Walking a nanobody across the C-terminal face of ribosomal protein uL14

The surface in question is the C-terminal end of the large ribosomal subunit protein uL14. It mixes greasy patches (A118, I119, I130, I131) with positive charge (R115, R120, R123), and the loop running from S126 to I131 offers exposed backbone for hydrogen bonds. E103 sits at one edge. The binder is a nanobody. Both the structures and the binding changes below are computed by a model, and none of them has been measured.

Target, uL14: MKGLGIKVPRAVSTGTKLTCADNTGARVVQVVSVFGYHGVRRRQPKLGLADIATVSVKKGTPDMRRKLVRAVVIRQKKEIRRPSGLRLSFEDNAVVVVDDKNEPRGTEIKGPVAREVAIRYPRIGSMATIIV

Starting nanobody: QVQLVESGGGLVQAGGSLRLSCGASGTTSPMFVAGWYRQASGKQRELVASIASDGRTYYADSVKGRFTISRDNAKNTVYLQMNSLKPEDTAVYYCKAFIPARGAFLAYWGQGTQVTVSS

Backbone model:
């Protein structure tokens, strides 16, 4: 699979709490594990834009709380640099809940979606109202 | 000012084909992410297919293998080729596209085009 066309700094680690920006009923999630990480590396796994993680739902509707779900990172606070030289950061670290095929479970996204995420995940991009 | 204009809808017998087009007017800026939604009578609008600027696509399971989304950047147009049409494909089809504005990409919607598939 091709990358995002930029190098995305990864700053979100296991145990970090993230905003869930979709309408699935999850509001706050906590990173449990990073998809595709294996124990051959001795470094703590970290997340950035478009990365996939297993998260536990810490706040949300009763039917979502305490569930483990997959999620894709759509916003990050850590600054990114685009090929144009533009630097961009978001006000929060945010995810949307996805299924085992990495397709969003929700139908709406609150707040902006990074354009790199929208390119890699066209369905997630289509759920946005603004892409930055 | 910026408008998305759908065309290509109509009445077709089951098993037939239609090609929908969606063009942007009032702008020279290219579409970023574009897609097609549909809304059957009494149902919620659903995403059918989308295409990113790099050509990556998404299709709803109900249309995979039958529908193809494509884009022509020179014409600033997105297409939906619909083959092997079924009565359950009957709906109003809407184009949605993100177009550059104010340092971001804003979503615009077309007015919709009716597709009716008779048995």
């Amino acid at each position: 699979m091709k990358g995002l066309g930029i190098k995305v700094p990864r700053a979100v680690s296991t145990g970090t709490k993230l905003t869930c920006a979709d309408n699935t009923g999850a509001r706050v999630v906590q990173v449990v594990s990073v998809f595709g990480y294996h124990g051959v590396r001795r470094r703590q796994p970290k997340l950035g834009l478009a990365d996939i993680a297993t998260v536990s739902v810490k706040k949300g509707t009763p039917d979502m709380r305490r569930k483990l779900v997959r999620a894709v990172v759509i916003r990050q606070k850590k600054e990114i640099r685009r090929p144009s030289g533009l630097r961009l950061s978001f006000e929060d670290n945010a995810v949307v809940v996805v299924d085992d095929k990495n397709e969003p479970r929700g139908t709406e996204i609150k707040g902006p979606v990074a354009r790199e995420v929208a390119i890699r995940y066209p369905r997630i991009g289509s759920m946005a109202t603004i892409i930055v | 000012q910026v408008q998305l204009v759908e065309s290509g809808g109509g009445l077709v017998q089951a098993g037939g084909s239609l090609r929908l087009s969606c063009g942007a007017s009032g702008t020279t800026s290219p579409m970023f992410v574009a897609g097609w939604y549909r809304q059957a009578s009494g149902k919620q609008r659903e995403l059918v297919a989308s295409i990113a600027s790099d050509g990556r696509t998404y299709y709803a399971d109900s249309v995979k293998g039958r529908f193809t989304i494509s884009r022509d950047n020179a014409k600033n147009t997105v297409y939906l080729q619909m083959n092997s049409l079924k009565p359950e494909d009957t709906a109003v089809y809407y184009c949605k596209a993100f177009i550059p504005a104010r340092g971001a990409f804003l979503a615009y919607w077309g007015q919709g085009t009716q597709v009716t598939v008779s048995s």

Numbering simply counts along each chain as shown, so it won't match the usual antibody schemes. The template is the best design so far, and each step is compared with it. At the outset, CDR1 and CDR2 cover the helical residues and CDR3 lies along the loop.

The first step pairs F32D in CDR1 with R56W in CDR2. This variant's predicted binding to the target falls far below the template's, so neither mutation is kept. In the template, the binder's F32 packs against R115, I119 and I131 of the target, while its R56 lies along R120 despite the like charge. The model can't place the variant with confidence, so its new contacts are unknown. A likely factor is that aspartate, small and charged, can't replace a greasy ring against two isoleucines, but the pair can't be split.

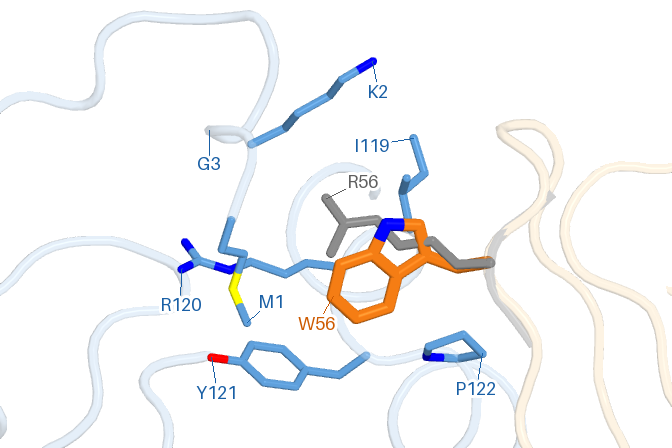
R56W laid onto the earlier design's pose, with the old side chain gray, the new one orange and target residues including I119, R120 and P122 blue. Only one of the repeated predictions is pictured each time, with dashes for its possible hydrogen bonds; the text counts only contacts that most of the models share.

Next come F32G in CDR1 and F98Y in CDR3. Against the target, this form is predicted to perform far worse than the template, which stays as it was. F98 packs on A128, T129 and I131, and F32 on the patch just described. No reliable pose comes back for the double mutant. Glycine has no side chain to fill F32's place, which probably hurts; what the extra hydroxyl of Y98 does can't be told from this pair.

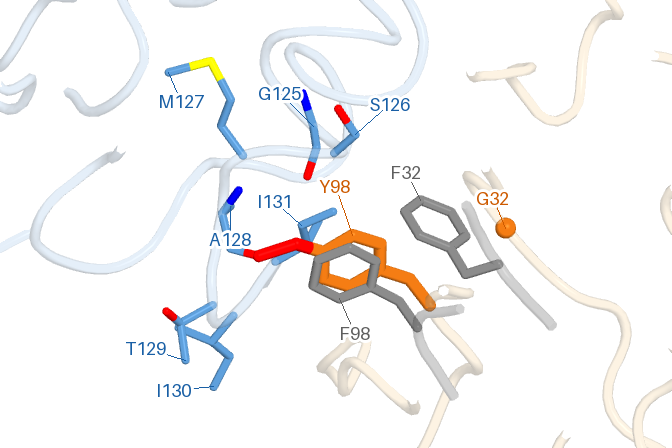
F98Y and F32G near target residues S126, A128, T129 and I131.

The third step joins F32K with D54F, in CDR1 and CDR2. The modelled interaction with the target is greatly weakened, and both mutations are dropped. D54 rests against I119, close to where F32 packs. The variant's pose is too uncertain to read. Lysine brings a positive charge towards R115, a plausible source of trouble, though the effect of F54 remains unseparated.

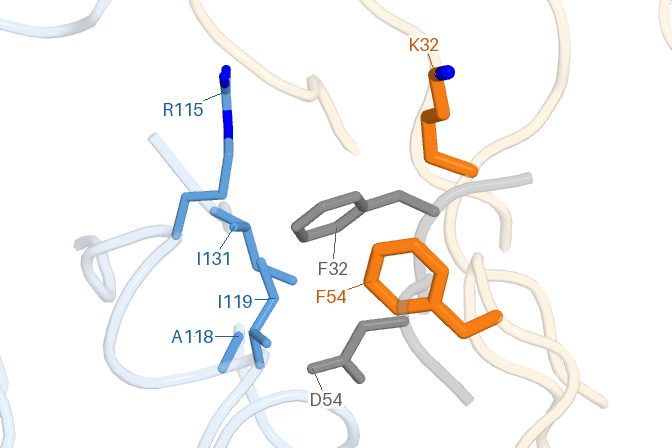
F32K and D54F near target residues R115, A118, I119 and I131.

R56I in CDR2 is a single mutation. Relative to the template, it is predicted to weaken the association with the target, and it isn't carried forward. Here the contacts can be read: I56 leaves R120 and packs on P122 instead, and neighbouring S50 loses its side-chain hydrogen bond to the backbone of P122. So removing a like charge near R120 doesn't pay off in the model. The lost hydrogen bond may be part of the cost.

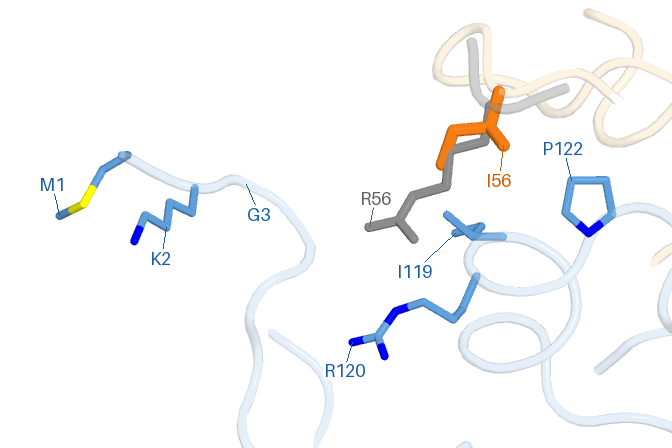
R56I near target residues I119, R120 and P122.

Now two neighbours in CDR3 change together, F105I and L106W. The binder carrying them should bind the target far less avidly than the template, which is unchanged. F105 packs on R115 and I131 and also forms a backbone-to-backbone hydrogen bond with I131; L106 packs on I130. The new arrangement isn't predicted confidently. Swapping a flat ring for a branched chain and a mid-sized chain for a bulky one may upset a close fit, but the two effects can't be told apart.

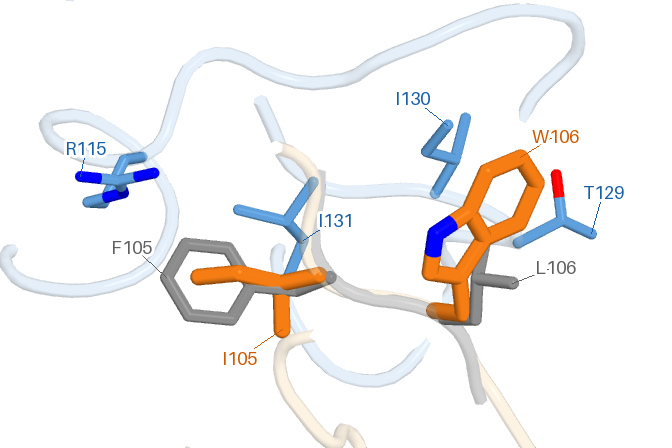
F105I and L106W near target residues R115, T129, I130 and I131.

R56Q and F105S come as a pair, one in CDR2 and one in CDR3. Status of the pair: predicted affinity much diminished versus the template, and neither is kept. R56 gives up its charge, and F105 gives up its whole ring where it met R115 and I131. The model offers no trustworthy pose. Small, polar serine is a poor stand-in for phenylalanine beside an isoleucine, which may explain much of the loss, though glutamine's share is unknown.

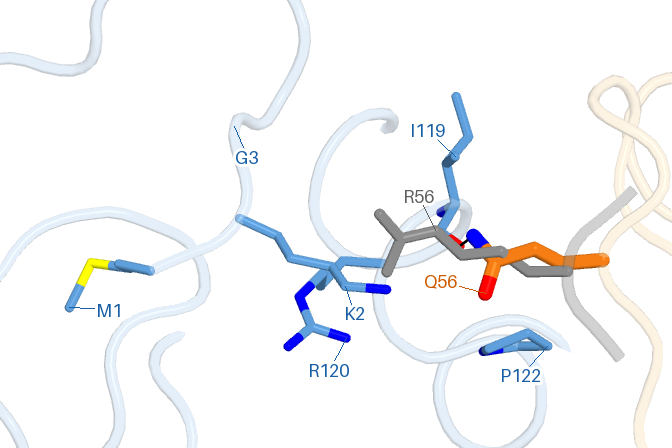
R56Q near target residues I119, R120 and P122.

The following step combines Y58K in CDR2 with L106I in CDR3. The variant's predicted binding again lands far below the template's, and the template stands. Y58 packs on E103 and R123 and hydrogen-bonds to R123, while L106 covers I130. With no dependable pose, the new contacts stay hidden. Lysine would put a second positive charge near R123, a reasonable suspect, but L106I may contribute too.

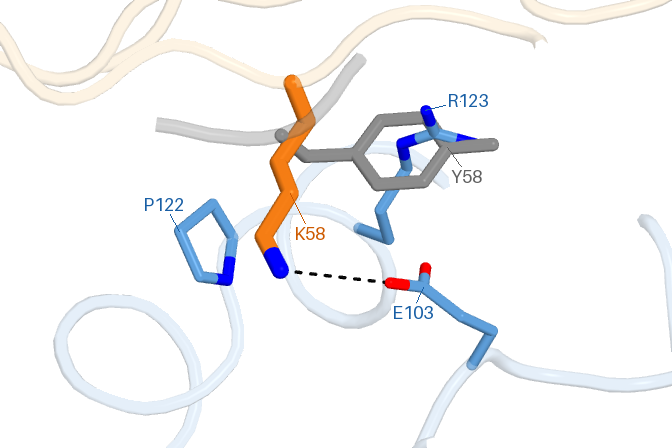
Y58K near target residues E103, P122 and R123.

K96W stands alone, in CDR3. Against the target, this form is predicted to do far worse than the template, so K96 stays. Its side chain hydrogen-bonds to the backbone of both S126 and A128. The tryptophan variant isn't placed confidently. Tryptophan is bulkier and lacks lysine's charged amine, so it probably can't replace those two bonds.

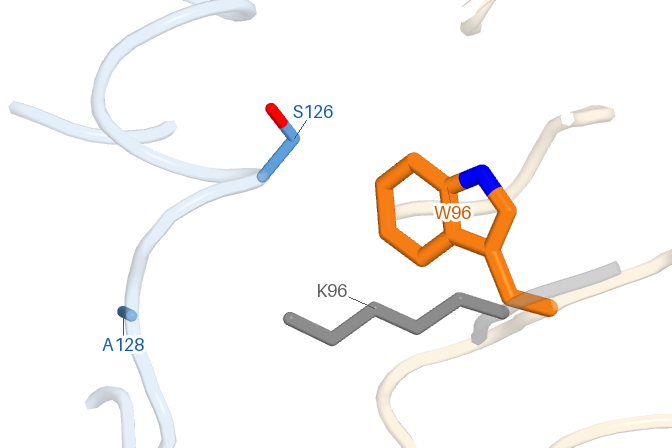
K96W near target residues S126 and A128.

R56W returns, this time with F105I. In this variant the modelled interaction with the target is severely weakened, and the template is kept. The residues being replaced touch R120 (R56) and R115 and I131 (F105). Once more the pose is unclear, so the contacts can't explain the result. Both mutations change side-chain shape considerably, and the result can't be assigned to either one.

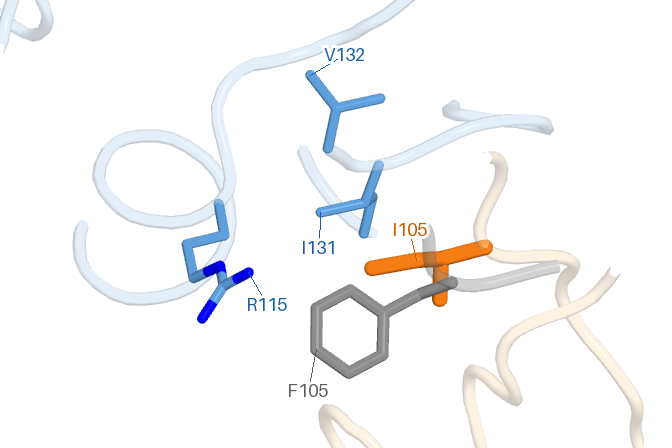
F105I near target residues R115, I131 and V132.

F32N tests the CDR1 position by itself. Relative to the template, it is predicted to weaken the association with the target, and it is set aside. N32 makes no steady contact with the target, so the packing on R115, I119 and I131 goes. Neighbouring V33 picks up I131, which evidently doesn't make up for it. A small polar side chain seems a poor match for this greasy patch.

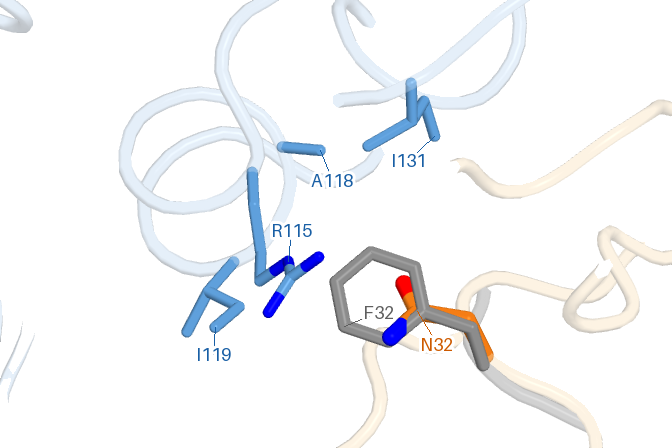
F32N near target residues R115, A118, I119 and I131.

The next pair is P30S in CDR1 and D54T in CDR2. The binder with both should bind the target more avidly than the template, and it becomes the new template. Position 30 has no steady target contact before or after. T54 still packs on I119, as D54 did. An uncharged side chain with a methyl group probably suits an isoleucine better than a carboxylate does, but P30S can't be ruled out as a contributor.

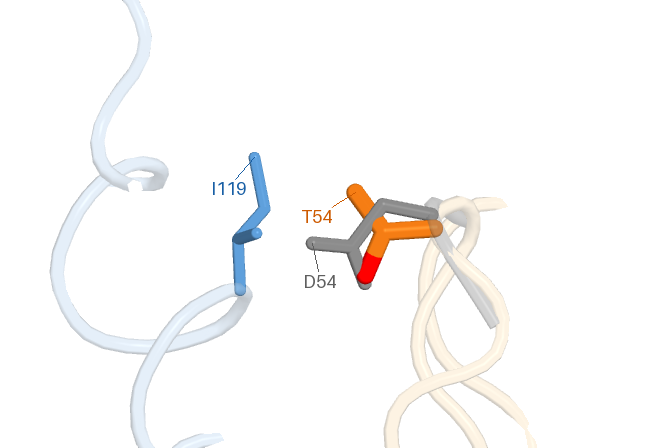
D54T near target residue I119.

S50V in CDR2 is made on that new template. Status of S50V: predicted affinity improved over the template, and the mutation is carried forward. S50 had hydrogen bonds to S126 and to the backbone of P122; V50 gives up both and packs on the same two residues. A107 gains packing on T129, while L47 loses S126. Greasy contact with the proline may be worth more here than the polar bonds.

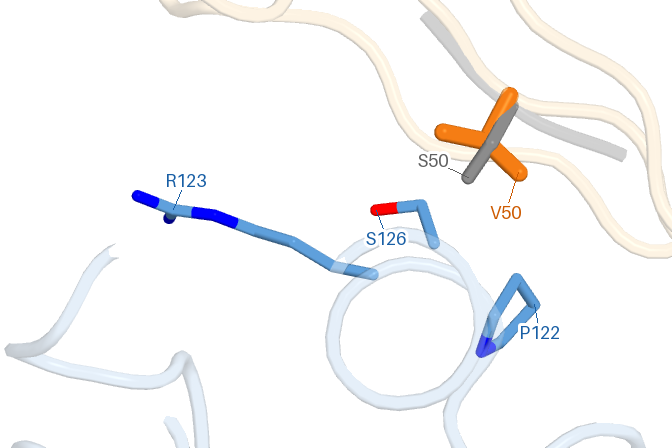
S50V near target residues P122, R123 and S126.

F32L in CDR1 now joins Y58F in CDR2. This variant's predicted binding outperforms the template's, and both mutations are kept. L32 packs on the same R115, I119 and I131, and F58 still covers E103 and R123 without the hydrogen bond to R123. V33 gains A118 and A52 gains I119. In CDR3, F98 trades T129 for S126, K96 loses its bond to the backbone of A128, and A107 loses a backbone bond with T129. Keeping both side chains greasy probably helps, but the credit is shared.

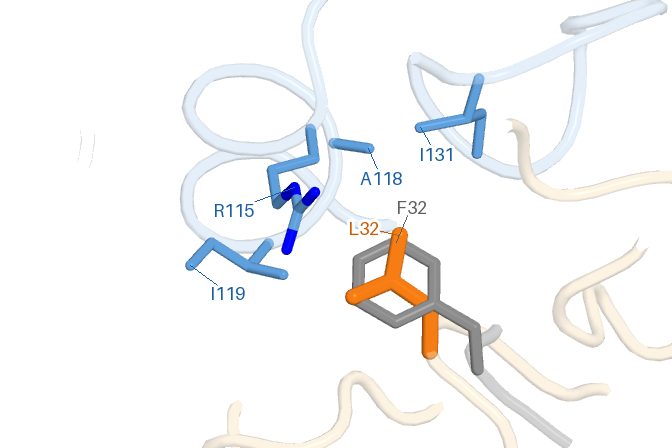
F32L near target residues R115, A118, I119 and I131.

F98V, in CDR3, is a lone mutation. Against the target, it is predicted to perform far worse than the template, so F98 stays. V98 keeps I131 but loses S126 and A128, and the V33 and A52 contacts with A118 and I119 go as well. New hydrogen bonds from Y37 to S126 and between the backbones of A107 and T129 don't compensate. Valine is probably too small to span what the ring covers.

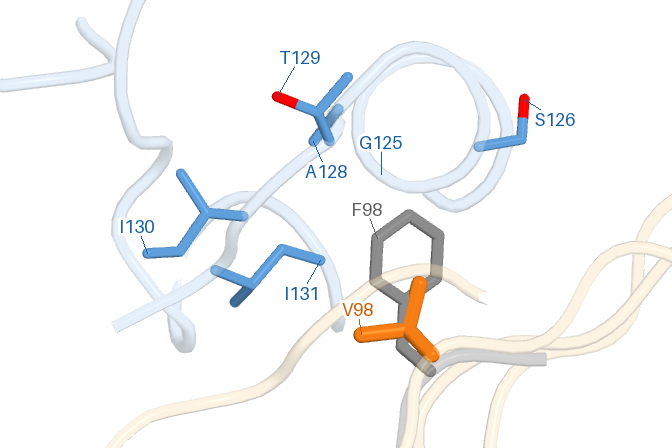
F98V near target residues S126, A128, T129 and I131.

The last step pairs F58I in CDR2 with K96V in CDR3. The modelled interaction with the target is drastically weakened, and neither mutation is kept. F58 packs on E103 and R123, and K96 hydrogen-bonds to the backbone of S126. The variant has no pose worth interpreting. Valine can't form K96's side-chain bond, a likely contributor, while the loss of the ring at 58 may add to it.

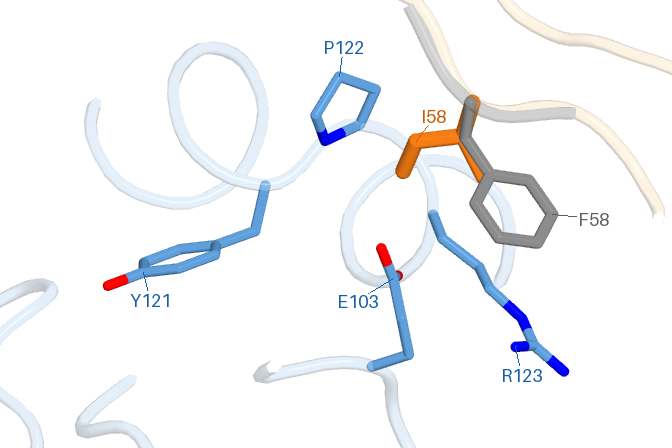
F58I laid onto the earlier design's pose, near target residues E103, P122 and R123.

The best design overall is therefore the one carrying P30S, F32L, S50V, D54T and Y58F, predicted to bind far better than the starting nanobody.

Best design: QVQLVESGGGLVQAGGSLRLSCGASGTTSSMLVAGWYRQASGKQRELVAVIASTGRTFYADSVKGRFTISRDNAKNTVYLQMNSLKPEDTAVYYCKAFIPARGAFLAYWGQGTQVTVSS

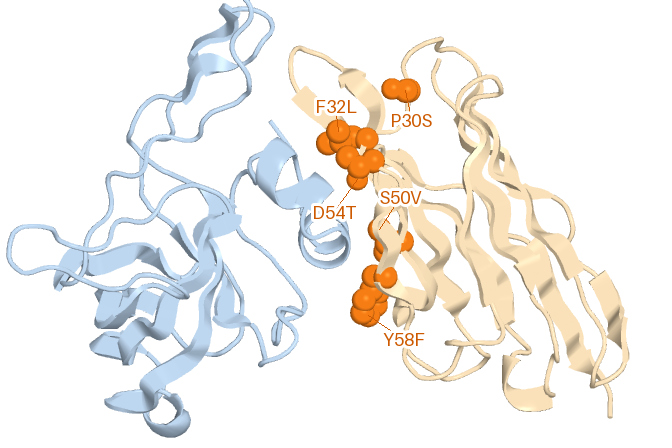
The whole complex, with the target pale blue, the binder pale orange and the side chains that differ from the start shown as orange spheres.

So what does this face of uL14 want? The predictions favor a greasy side chain at 32, against R115, I119 and I131: leucine or phenylalanine serves, asparagine alone costs binding, and aspartate, glycine and lysine fail in pairs. At 50, valine against P122 and S126 beats serine. At 54, threonine on I119 looks good, though it arrived with P30S. At 58, keep an aromatic ring over E103 and R123; lysine and isoleucine both did badly, each alongside another mutation. Keep R56, since isoleucine alone is worse.

In CDR3, keep K96 for its bond to the backbone of S126, and F98 for its broad packing, as single replacements at each are predicted to be very costly. F105 and L106, on R115, I130 and I131, are best left alone, though they were only ever changed in pairs. Above all, avoid putting small polar or charged side chains on the isoleucine patch, and don't assume that losing a hydrogen bond is always a loss overall.